# Substitutions at a minibinder interface with an HTH iclR-type domain

The target is an HTH iclR-type domain-containing protein from Candidatus Bathyarchaeota archaeon.

Target sequence: MVEWEQALEDISPTTSQFKVLVYLSFKGATQPTDISEQTGIPAGTVRPALRTLLEKGYVKQNEDSSYYSLIPFTEIVSHLYSVVKK

Starting minibinder sequence: SHYWSLRQLIQILAVLMTITKKIIEKYDDKDAKKLLKKLNKAKKKVESGELNEDEAIEFLDKIILGAVVEIHIIIKRN

The predicted pose of the binder on its target:
């Protein structure tokens, strides 16, 4: 909870990291090539973004190489709401 | 992989519209006003019945993902 709020403050909204994280939280476990195809972000940008998110502990990788978000989509939306309510 | 029902997507859209309205109230932001118009048009298009359920889900998926990213951008610059 507090950890997720700090995580969402840490990730810039204009970076591919945030876009990839939001996509995974919304769509569920997704392979890197499918993330690239669905978001329009080049694969060469998606894979480093996933590596950074993995290192930060915001996503995990399944044995089939798909990635999924540890941060629920509802927490991302709740964070946006809390920021504007202040 | 996670699956959102049409009913859930409509609820998410409503929440994003509420967030966007609060941004407009707090900051009088031009891009937030444009986003709210876009979200309202999306809601009306789905309510019109012109899209079948699968089409409506696919349409709202794109709108919602874009809106979350744009809201965060607007918040960060204010």
């Amino acid at each position: 909870m507090v950890e997720w709020e700090q995580a969402l403050e840490d990730i810039s909204p204009t970076t591919s990291q945030f876009k990839v994280l939001v996509y995974l939280s919304f769509k569920g476990a997704t392979q890197p090539t499918d993330i690239s195809e669905q978001t329009g972000i080049p694969a060469g940008t998606v894979r480093p973004a996933l590596r950074t998110l993995l290192e930060k502990g915001y996503v995990k990788q399944n044995e089939d190489s798909s990635y999924y978000s540890l941060i629920p989509f509802t927490e991302i939306v709740s964070h946006l709401y809390s920021v504007v309510k202040k | 992989s996670h699956y959102w029902s049409l009913r859930q997507l409509i609820q998410i859209l409503a929440v994003l519209m509420t967030i966007t309205k609060k941004i407009i109230e707090k900051y009088d932001d031009k891009d937030a006003k444009k986003l709210l118009k876009k979200l309202n048009k999306a809601k009306k298009k789905v309510e019109s019945g012109e899209l079948n359920e699968d089409e409506a889900i696919e349409f709202l998926d794109k709108i919602i993902l874009g809106a979350v990213v744009e809201i965060h951008i607007i918040i960060k610059r204010n």

Structures and binding effects alike are computed here, the effects being judged from predicted complexes and not measured.

## Helix 3 and helix 1 near F26 and F73

Step 1 grafts D61E onto the starting design, the first working design, and is predicted to leave its grip on the target about unchanged. D61 sits on the binder's helix 3, against the target's F26 and in a salt bridge with the target's K27. E61 keeps both contacts. The two side chains carry the same charge, which probably explains the similar result. D61 stays in the working design.

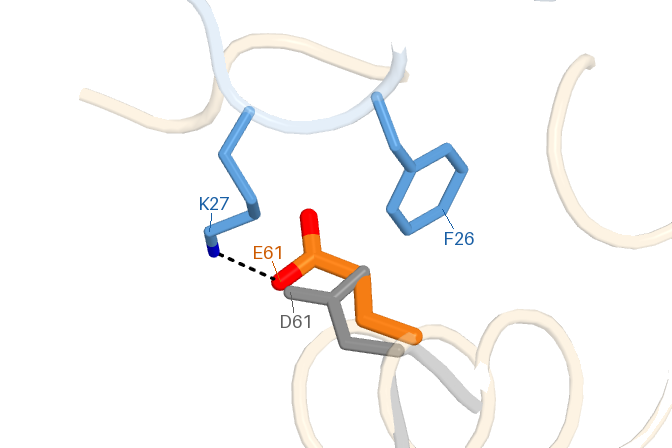
D61E beside the target's F26 and K27, with the old side chain in gray, the new one in orange and the target's residues in blue. Dashes in these pictures mark polar contacts in a single prediction; the text counts only contacts that most of the models share.

Step 2 tries I74L. The modeled complex suggests that this substitution, versus the working design, does not appreciably change binding to the target. Position 74 is on helix 3, but neither isoleucine nor leucine makes a lasting contact with the target. A swap between two greasy side chains that stay clear of the partner would be expected to matter little. I74 is retained.

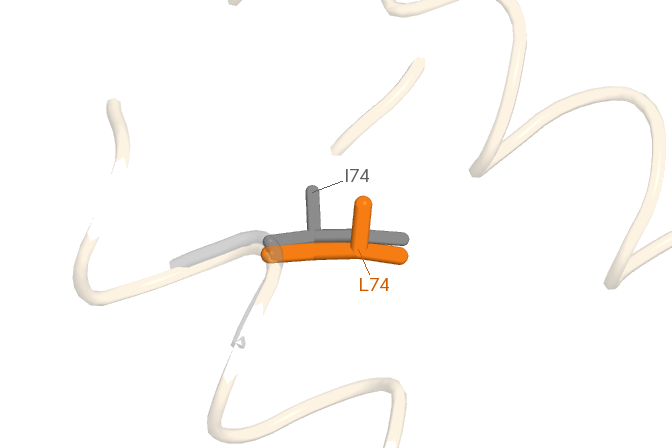
I74L on helix 3, where no target residue is close enough to be drawn.

Step 3 combines I12L + I71S. Relative to the working design, the pair is predicted to bind about the same. On helix 1, I12 rests against the target's F73, and L12 does too. On helix 3, I71 touches the target's L80, while the smaller, polar S71 hardly reaches it. The prediction seems to tolerate that loss, though the pair cannot show whether one change offsets the other. Neither is carried forward.

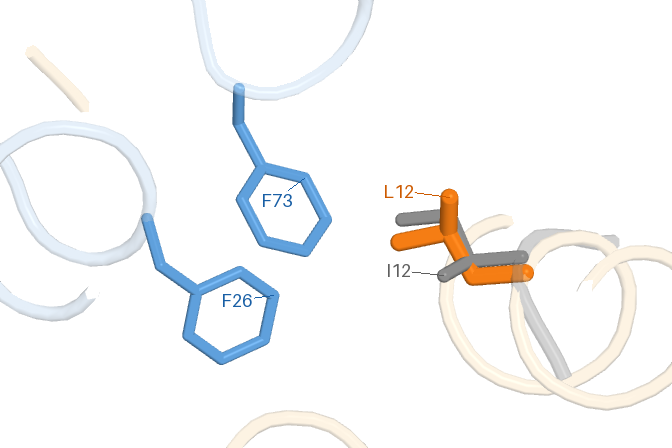
I12L on helix 1, with the target's F26 and F73.

Step 4 tests L9F. All told, the L9F variant is predicted to bind the target far more weakly. L9 lies on helix 1 against the target's F26, and F9 still touches the same residue. The listed contact therefore does not explain the drop. One possibility is that the larger aromatic ring is hard to accommodate here. The working design keeps L9.

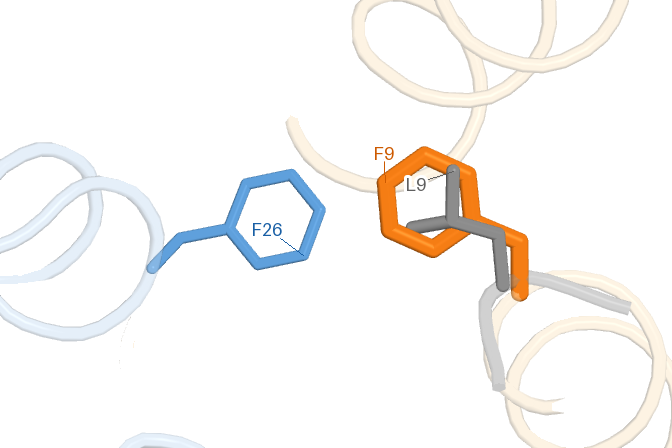
L9F on helix 1, facing the target's F26.

## Helix 1 along L80, Y81 and V84

Step 5 grafts K22N onto the working design, with its predicted grip on the target left about unchanged. K22, on helix 1, lies against the target's V84, and the shorter N22 still does. Nearby, the binder's I19 loses its contact with V84, and K26 loses a side-chain hydrogen bond to the backbone of the target's K86. The prediction appears insensitive to these losses. K22 remains.

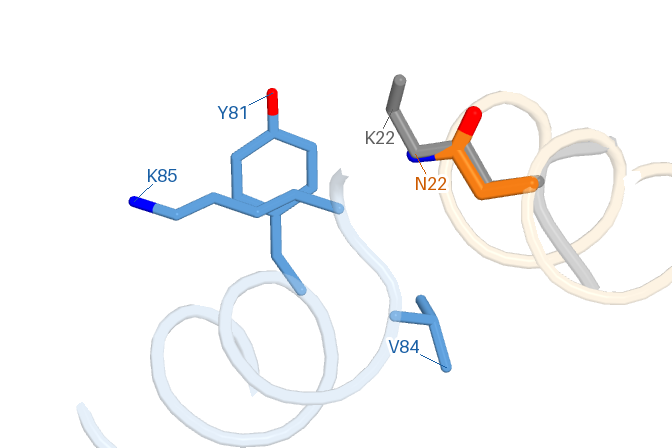
K22N on helix 1, near the target's Y81, V84 and K85.

Step 6 pairs I12N + I19T. The modeled complex suggests that the pair, versus the working design, greatly loosens binding to the target. N12 still touches the target's F73, but T19 keeps only Y81 of the L80, Y81 and V84 surface that I19 covers. New contacts from the binder's V15 and L16 to the target's V77 do not make up for it. Placing polar side chains against a greasy surface is a likely cause, but the share of each substitution is unknown. Both isoleucines stay.

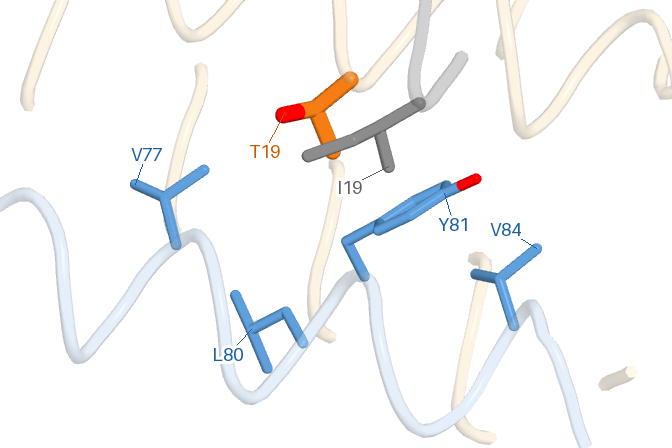
I19T on helix 1, with the target's V77, L80, Y81 and V84.

## The middle of helix 3

Step 7 introduces V68Y + V69I. Relative to the working design, this pair is predicted to bind far worse. V68 touches the target's V22 and F73; Y68 gives up V22 and reaches I76 and L80 instead. I69 keeps V69's contacts with the target's F18 and K19. Around them, the binder's I64 loses F73, L65 loses F26 and I75 loses L80. The added bulk may disturb these neighbors, though the pair does not show which residue is responsible. Both valines are kept.

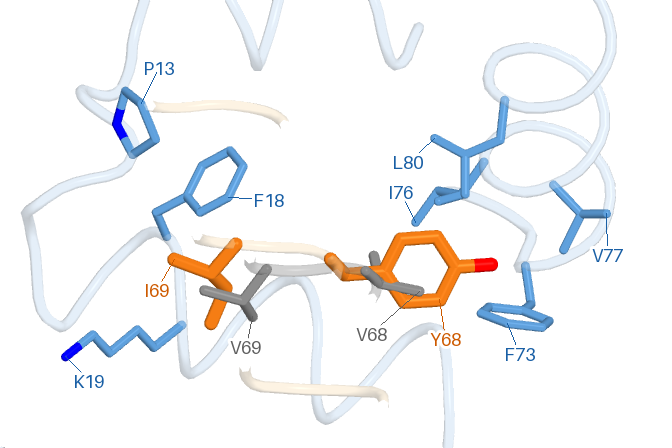
V68Y and V69I on helix 3, with the target's P13, F18, K19, F73, I76, V77 and L80.

Step 8 combines I71F + H72L. All told, the double variant is predicted to bind the target more weakly. F71 still touches the target's L80, as I71 does. H72 lies against the target's P13, F18 and L80, while L72 leaves P13 and meets the target's W4. The binder's I64 also loses F73, and I75 loses V84. Greater bulk at position 71 could contribute, but the two effects are not separated here. I71 and H72 stay.

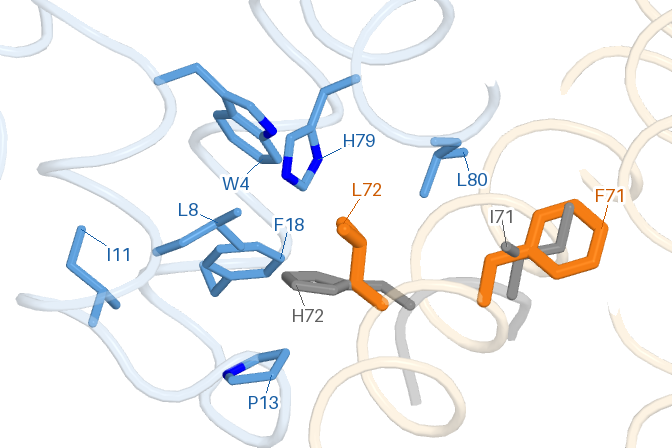
I71F and H72L on helix 3, with the target's W4, L8, I11, P13, F18, H79 and L80.

## The charged rim and the greasy center

Step 9 grafts H2K + K22E onto the working design, and its grip on the target is predicted to stay about the same. In the N-terminal loop, H2 shares a backbone-to-backbone hydrogen bond with the target's K27, which K2 loses. On helix 1, E22 trades V84 for a salt bridge with the target's K85, a natural match of opposite charges. I19 gives up L80 and V84. These gains and losses may roughly cancel. Neither substitution is adopted.

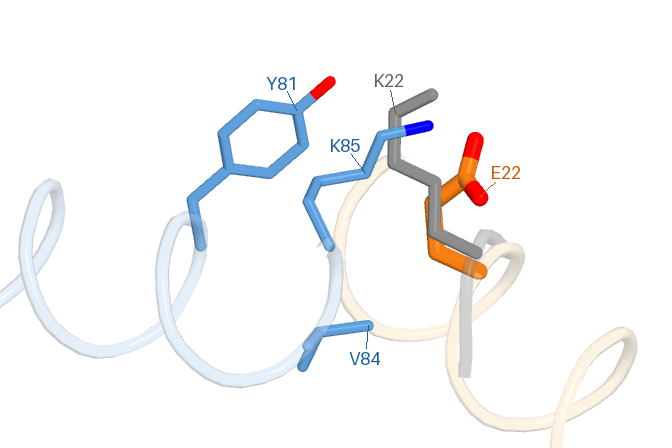
K22E on helix 1, near the target's Y81, V84 and K85.

Step 10 tries D61W + V68I. The modeled complex suggests that the pair, versus the working design, loosens binding to the target. W61 touches the target's Y23, F26, K27 and Q38 but cannot form the salt bridge D61 has with K27. I68 keeps V68's contacts with the target's V22 and F73. Losing the negative charge is a plausible reason, though the pair leaves the blame unassigned. D61 and V68 remain.

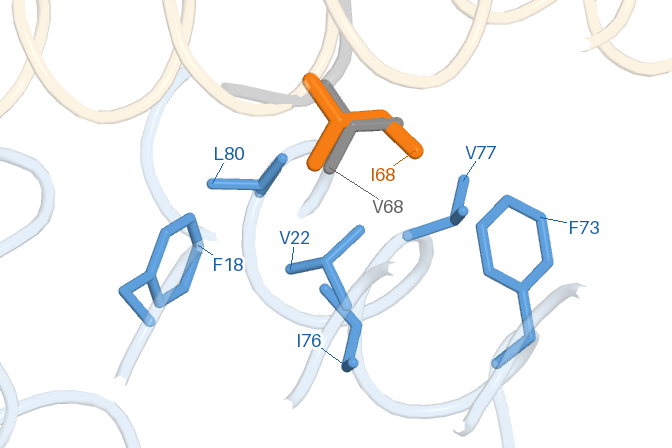
V68I on helix 3, with the target's F18, V22, F73, I76, V77 and L80.

Step 11 makes L65I. Relative to the working design, this variant is predicted to bind about the same. L65, on helix 3, lies against the target's V22, Y23 and F26; I65 lets go of V22 but holds the other two. Both side chains are greasy and similar in size, which fits the small effect. L65 is kept.

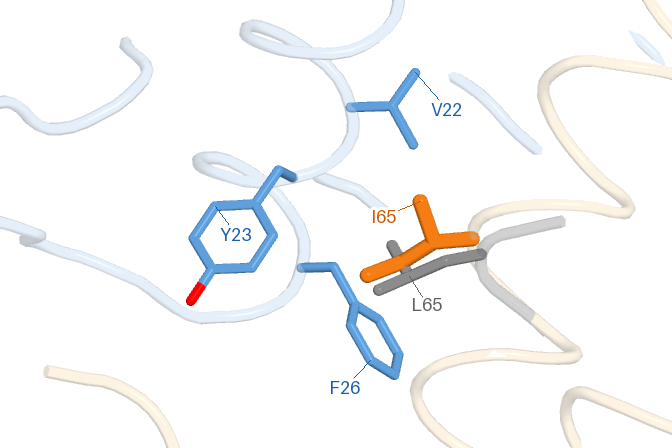
L65I on helix 3, with the target's V22, Y23 and F26.

Step 12 makes I19L. All told, the I19L variant is predicted to bind the target about as strongly as before. L19 keeps I19's contacts with the target's L80, Y81 and V84, and its backbone gains a hydrogen bond to Y81. Elsewhere, K22 loses V84 and I64 loses F73. One greasy side chain replaces another of equal size, consistent with the near tie. I19 stays.

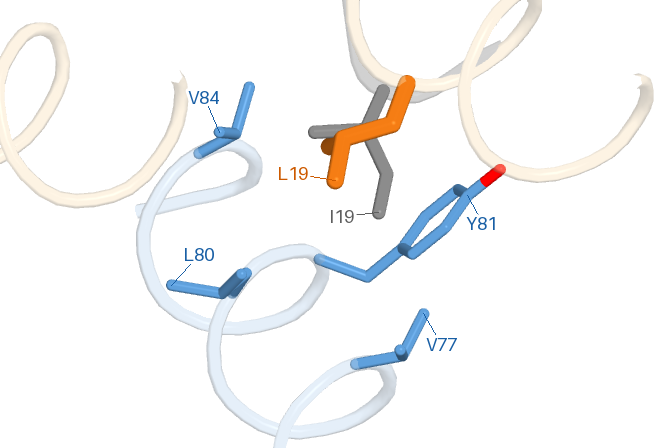
I19L on helix 1, with the target's V77, L80, Y81 and V84.

Step 13 grafts D61E + I75A onto the working design, and the pair is predicted to improve its grip on the target. E61 preserves the contact with the target's F26 and the salt bridge with K27. On helix 3, I75 touches the target's L80, V83 and V84, whereas the much smaller A75 keeps only V83. The contacts do not explain the gain. Since D61E alone makes little difference in step 1, I75A is the likelier source, but it is not tested alone. Both E61 and A75 enter the working design.

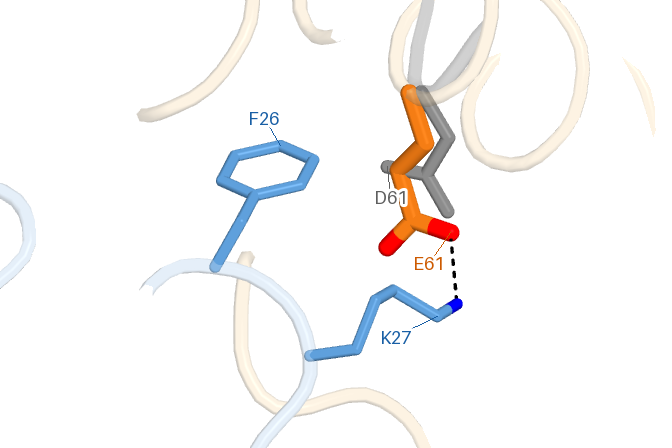
D61E on helix 3, with the target's F26 and K27.

Step 14 changes the newly adopted glutamate, E61I. The modeled complex suggests that this substitution, versus the working design, loosens binding to the target by a large margin. I61 still touches the target's F26 and K27, but the salt bridge is gone. The binder's K26 also loses its side-chain hydrogen bond to the backbone of the target's V84. An uncharged side chain cannot pair with the lysine, a likely reason for the fall. E61 stays.

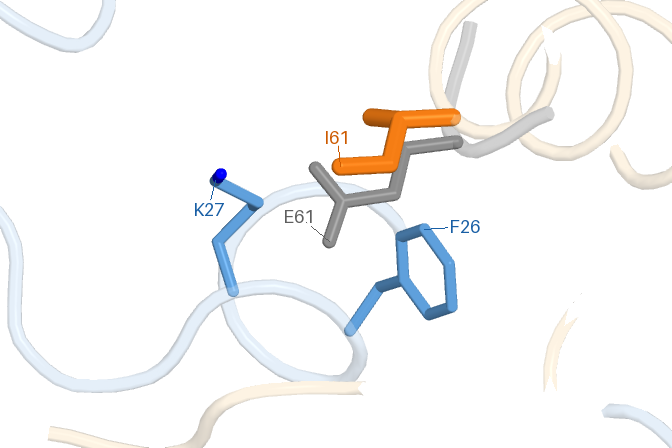
E61I on helix 3, with the target's F26 and K27.

## Helix 3 from V22 to P13

Step 15 returns to position 72 with H72L alone. Relative to the working design, it is predicted to bind worse. H72 now touches the target's P13, F18, I76 and L80; L72 exchanges I76 for H79 and keeps the rest. The binder's V69 loses F18, while V68 gains L80. These modest shifts do not clearly account for the result. H72 remains.

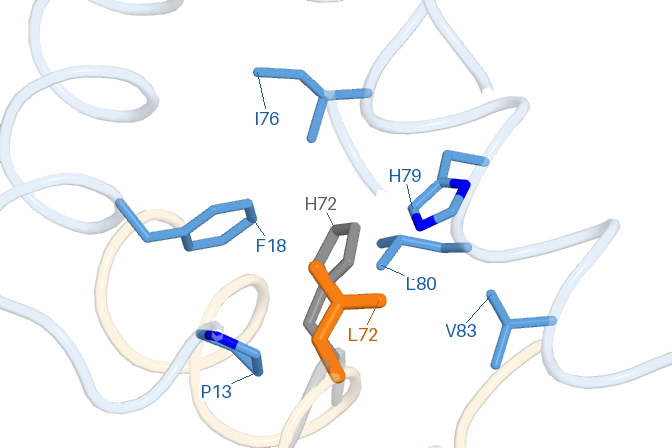
H72L on helix 3, with the target's P13, F18, I76, H79, L80 and V83.

Step 16 joins I64V + L65H. All told, the double variant is predicted to bind the target more weakly. V64 keeps I64's contact with the target's F26. H65 gives up F26, holds V22 and Y23, and forms a side-chain hydrogen bond to the backbone of the target's K19. That polar contact may not repay the loss of greasy surface, but the pair alone cannot divide the effect. I64 and L65 are retained.

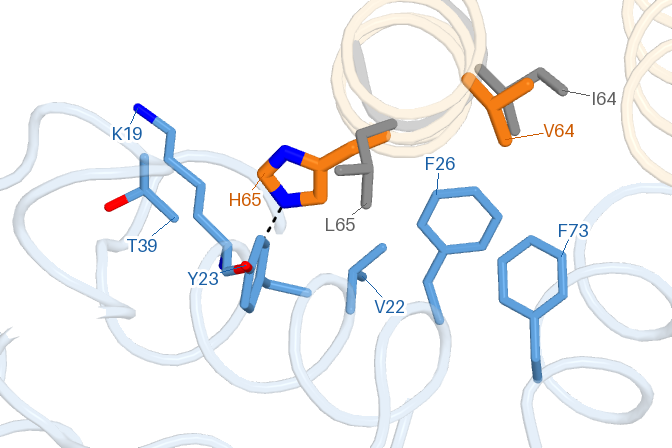
I64V and L65H on helix 3, with the target's K19, V22, Y23, F26, T39 and F73.

Step 17 grafts H72A onto the working design, and the substitution is predicted to improve its grip on the target. A72 keeps the contacts with the target's P13 and F18 but gives up I76 and L80. K22 gains Y81, while V15 loses it and A75 loses V83. Fewer contacts do not explain a gain; perhaps a small side chain simply sits more easily here. A72 joins E61 and A75 in the working design.

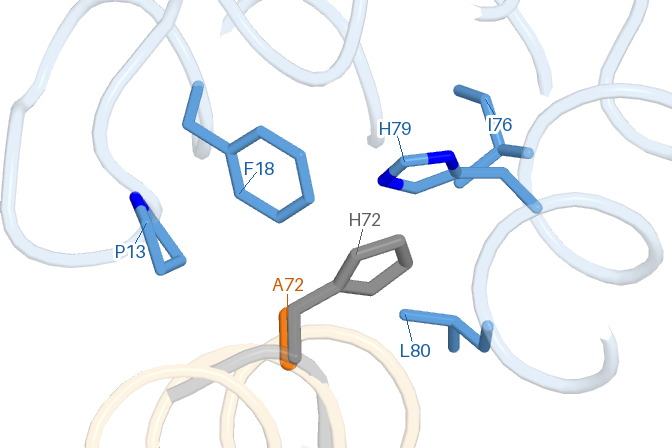
H72A on helix 3, with the target's P13, F18, I76, H79 and L80.

Step 18 tests L65H by itself. The modeled complex suggests that the substitution, versus the working design, loosens binding to the target. H65 again loses F26 and gains a side-chain hydrogen bond to the backbone of K19. With I64 intact, the weaker prediction now belongs to L65H, probably because a polar ring suits this greasy surface less well. L65 stays.

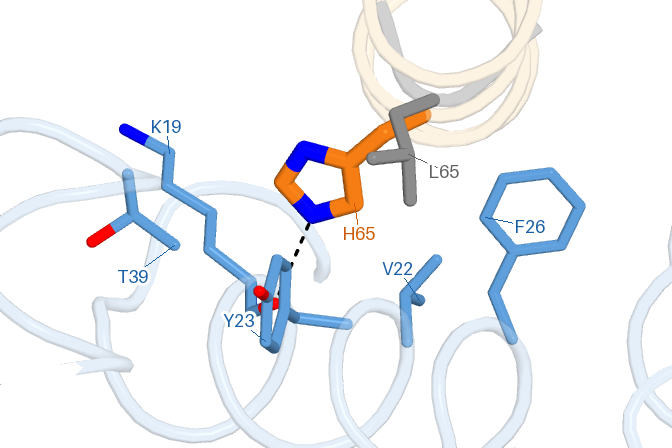
L65H on helix 3, with the target's K19, V22, Y23, F26 and T39.

Step 19 combines L65I + I71V. Relative to the working design, the pair is predicted to bind about the same. I65 loses the target's V22 but keeps Y23 and F26, and V71 still touches L80. Both positions remain greasy, which fits the near tie. Neither substitution is carried forward.

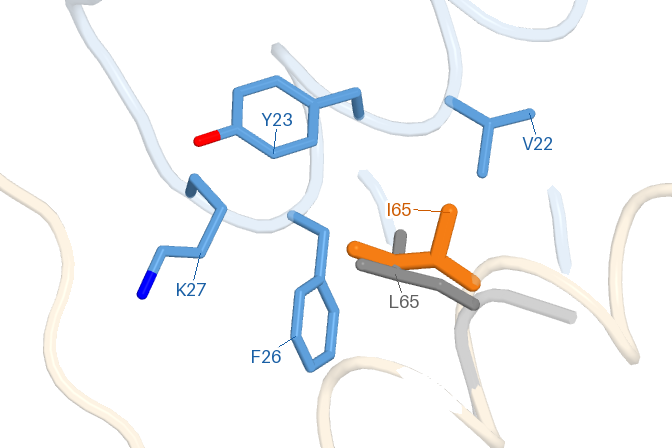
L65I on helix 3, with the target's V22, Y23, F26 and K27.

## The resulting design and what the target favors

The best design overall is the starting minibinder with D61E + H72A + I75A, and it is predicted to bind far more strongly than the start.

Final minibinder sequence: SHYWSLRQLIQILAVLMTITKKIIEKYDDKDAKKLLKKLNKAKKKVESGELNEDEAIEFLEKIILGAVVEIAIIAKRN

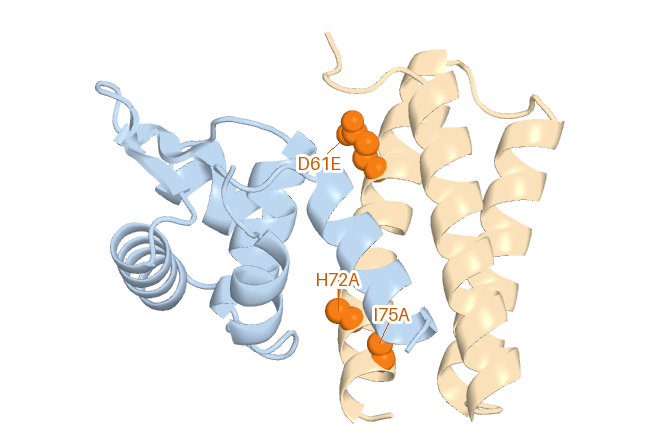
The whole final complex, with the target in pale blue, the binder in pale orange and the side chains that differ from the start as orange spheres.

The predictions favor a binder that covers the target's greasy surface and places a negative charge opposite K27. Position 61 should be acidic: aspartate and glutamate come out alike, isoleucine is far worse, and tryptophan appears only in a pair predicted to be weaker. Position 65 should be leucine or isoleucine, not histidine. Position 9 favors leucine over phenylalanine.

At positions 12 and 19, greasy side chains look safest; their polar replacements fail together in the predictions, so the damage cannot be divided. Valines at 68 and 69 are the cautious choice, because changes there come only in pairs predicted to be weaker. Position 71 seems more forgiving, with serine and valine tolerated in pairs.

Position 72 favors alanine over histidine, and histidine over leucine. Alanine at 75 also looks favorable, although it arrives with D61E. Position 22 tolerates asparagine, and glutamate when paired with H2K. The main things to avoid are losing the charge opposite K27, putting polar groups against the greasy center, and assuming that a larger side chain or an extra contact will raise the predicted affinity.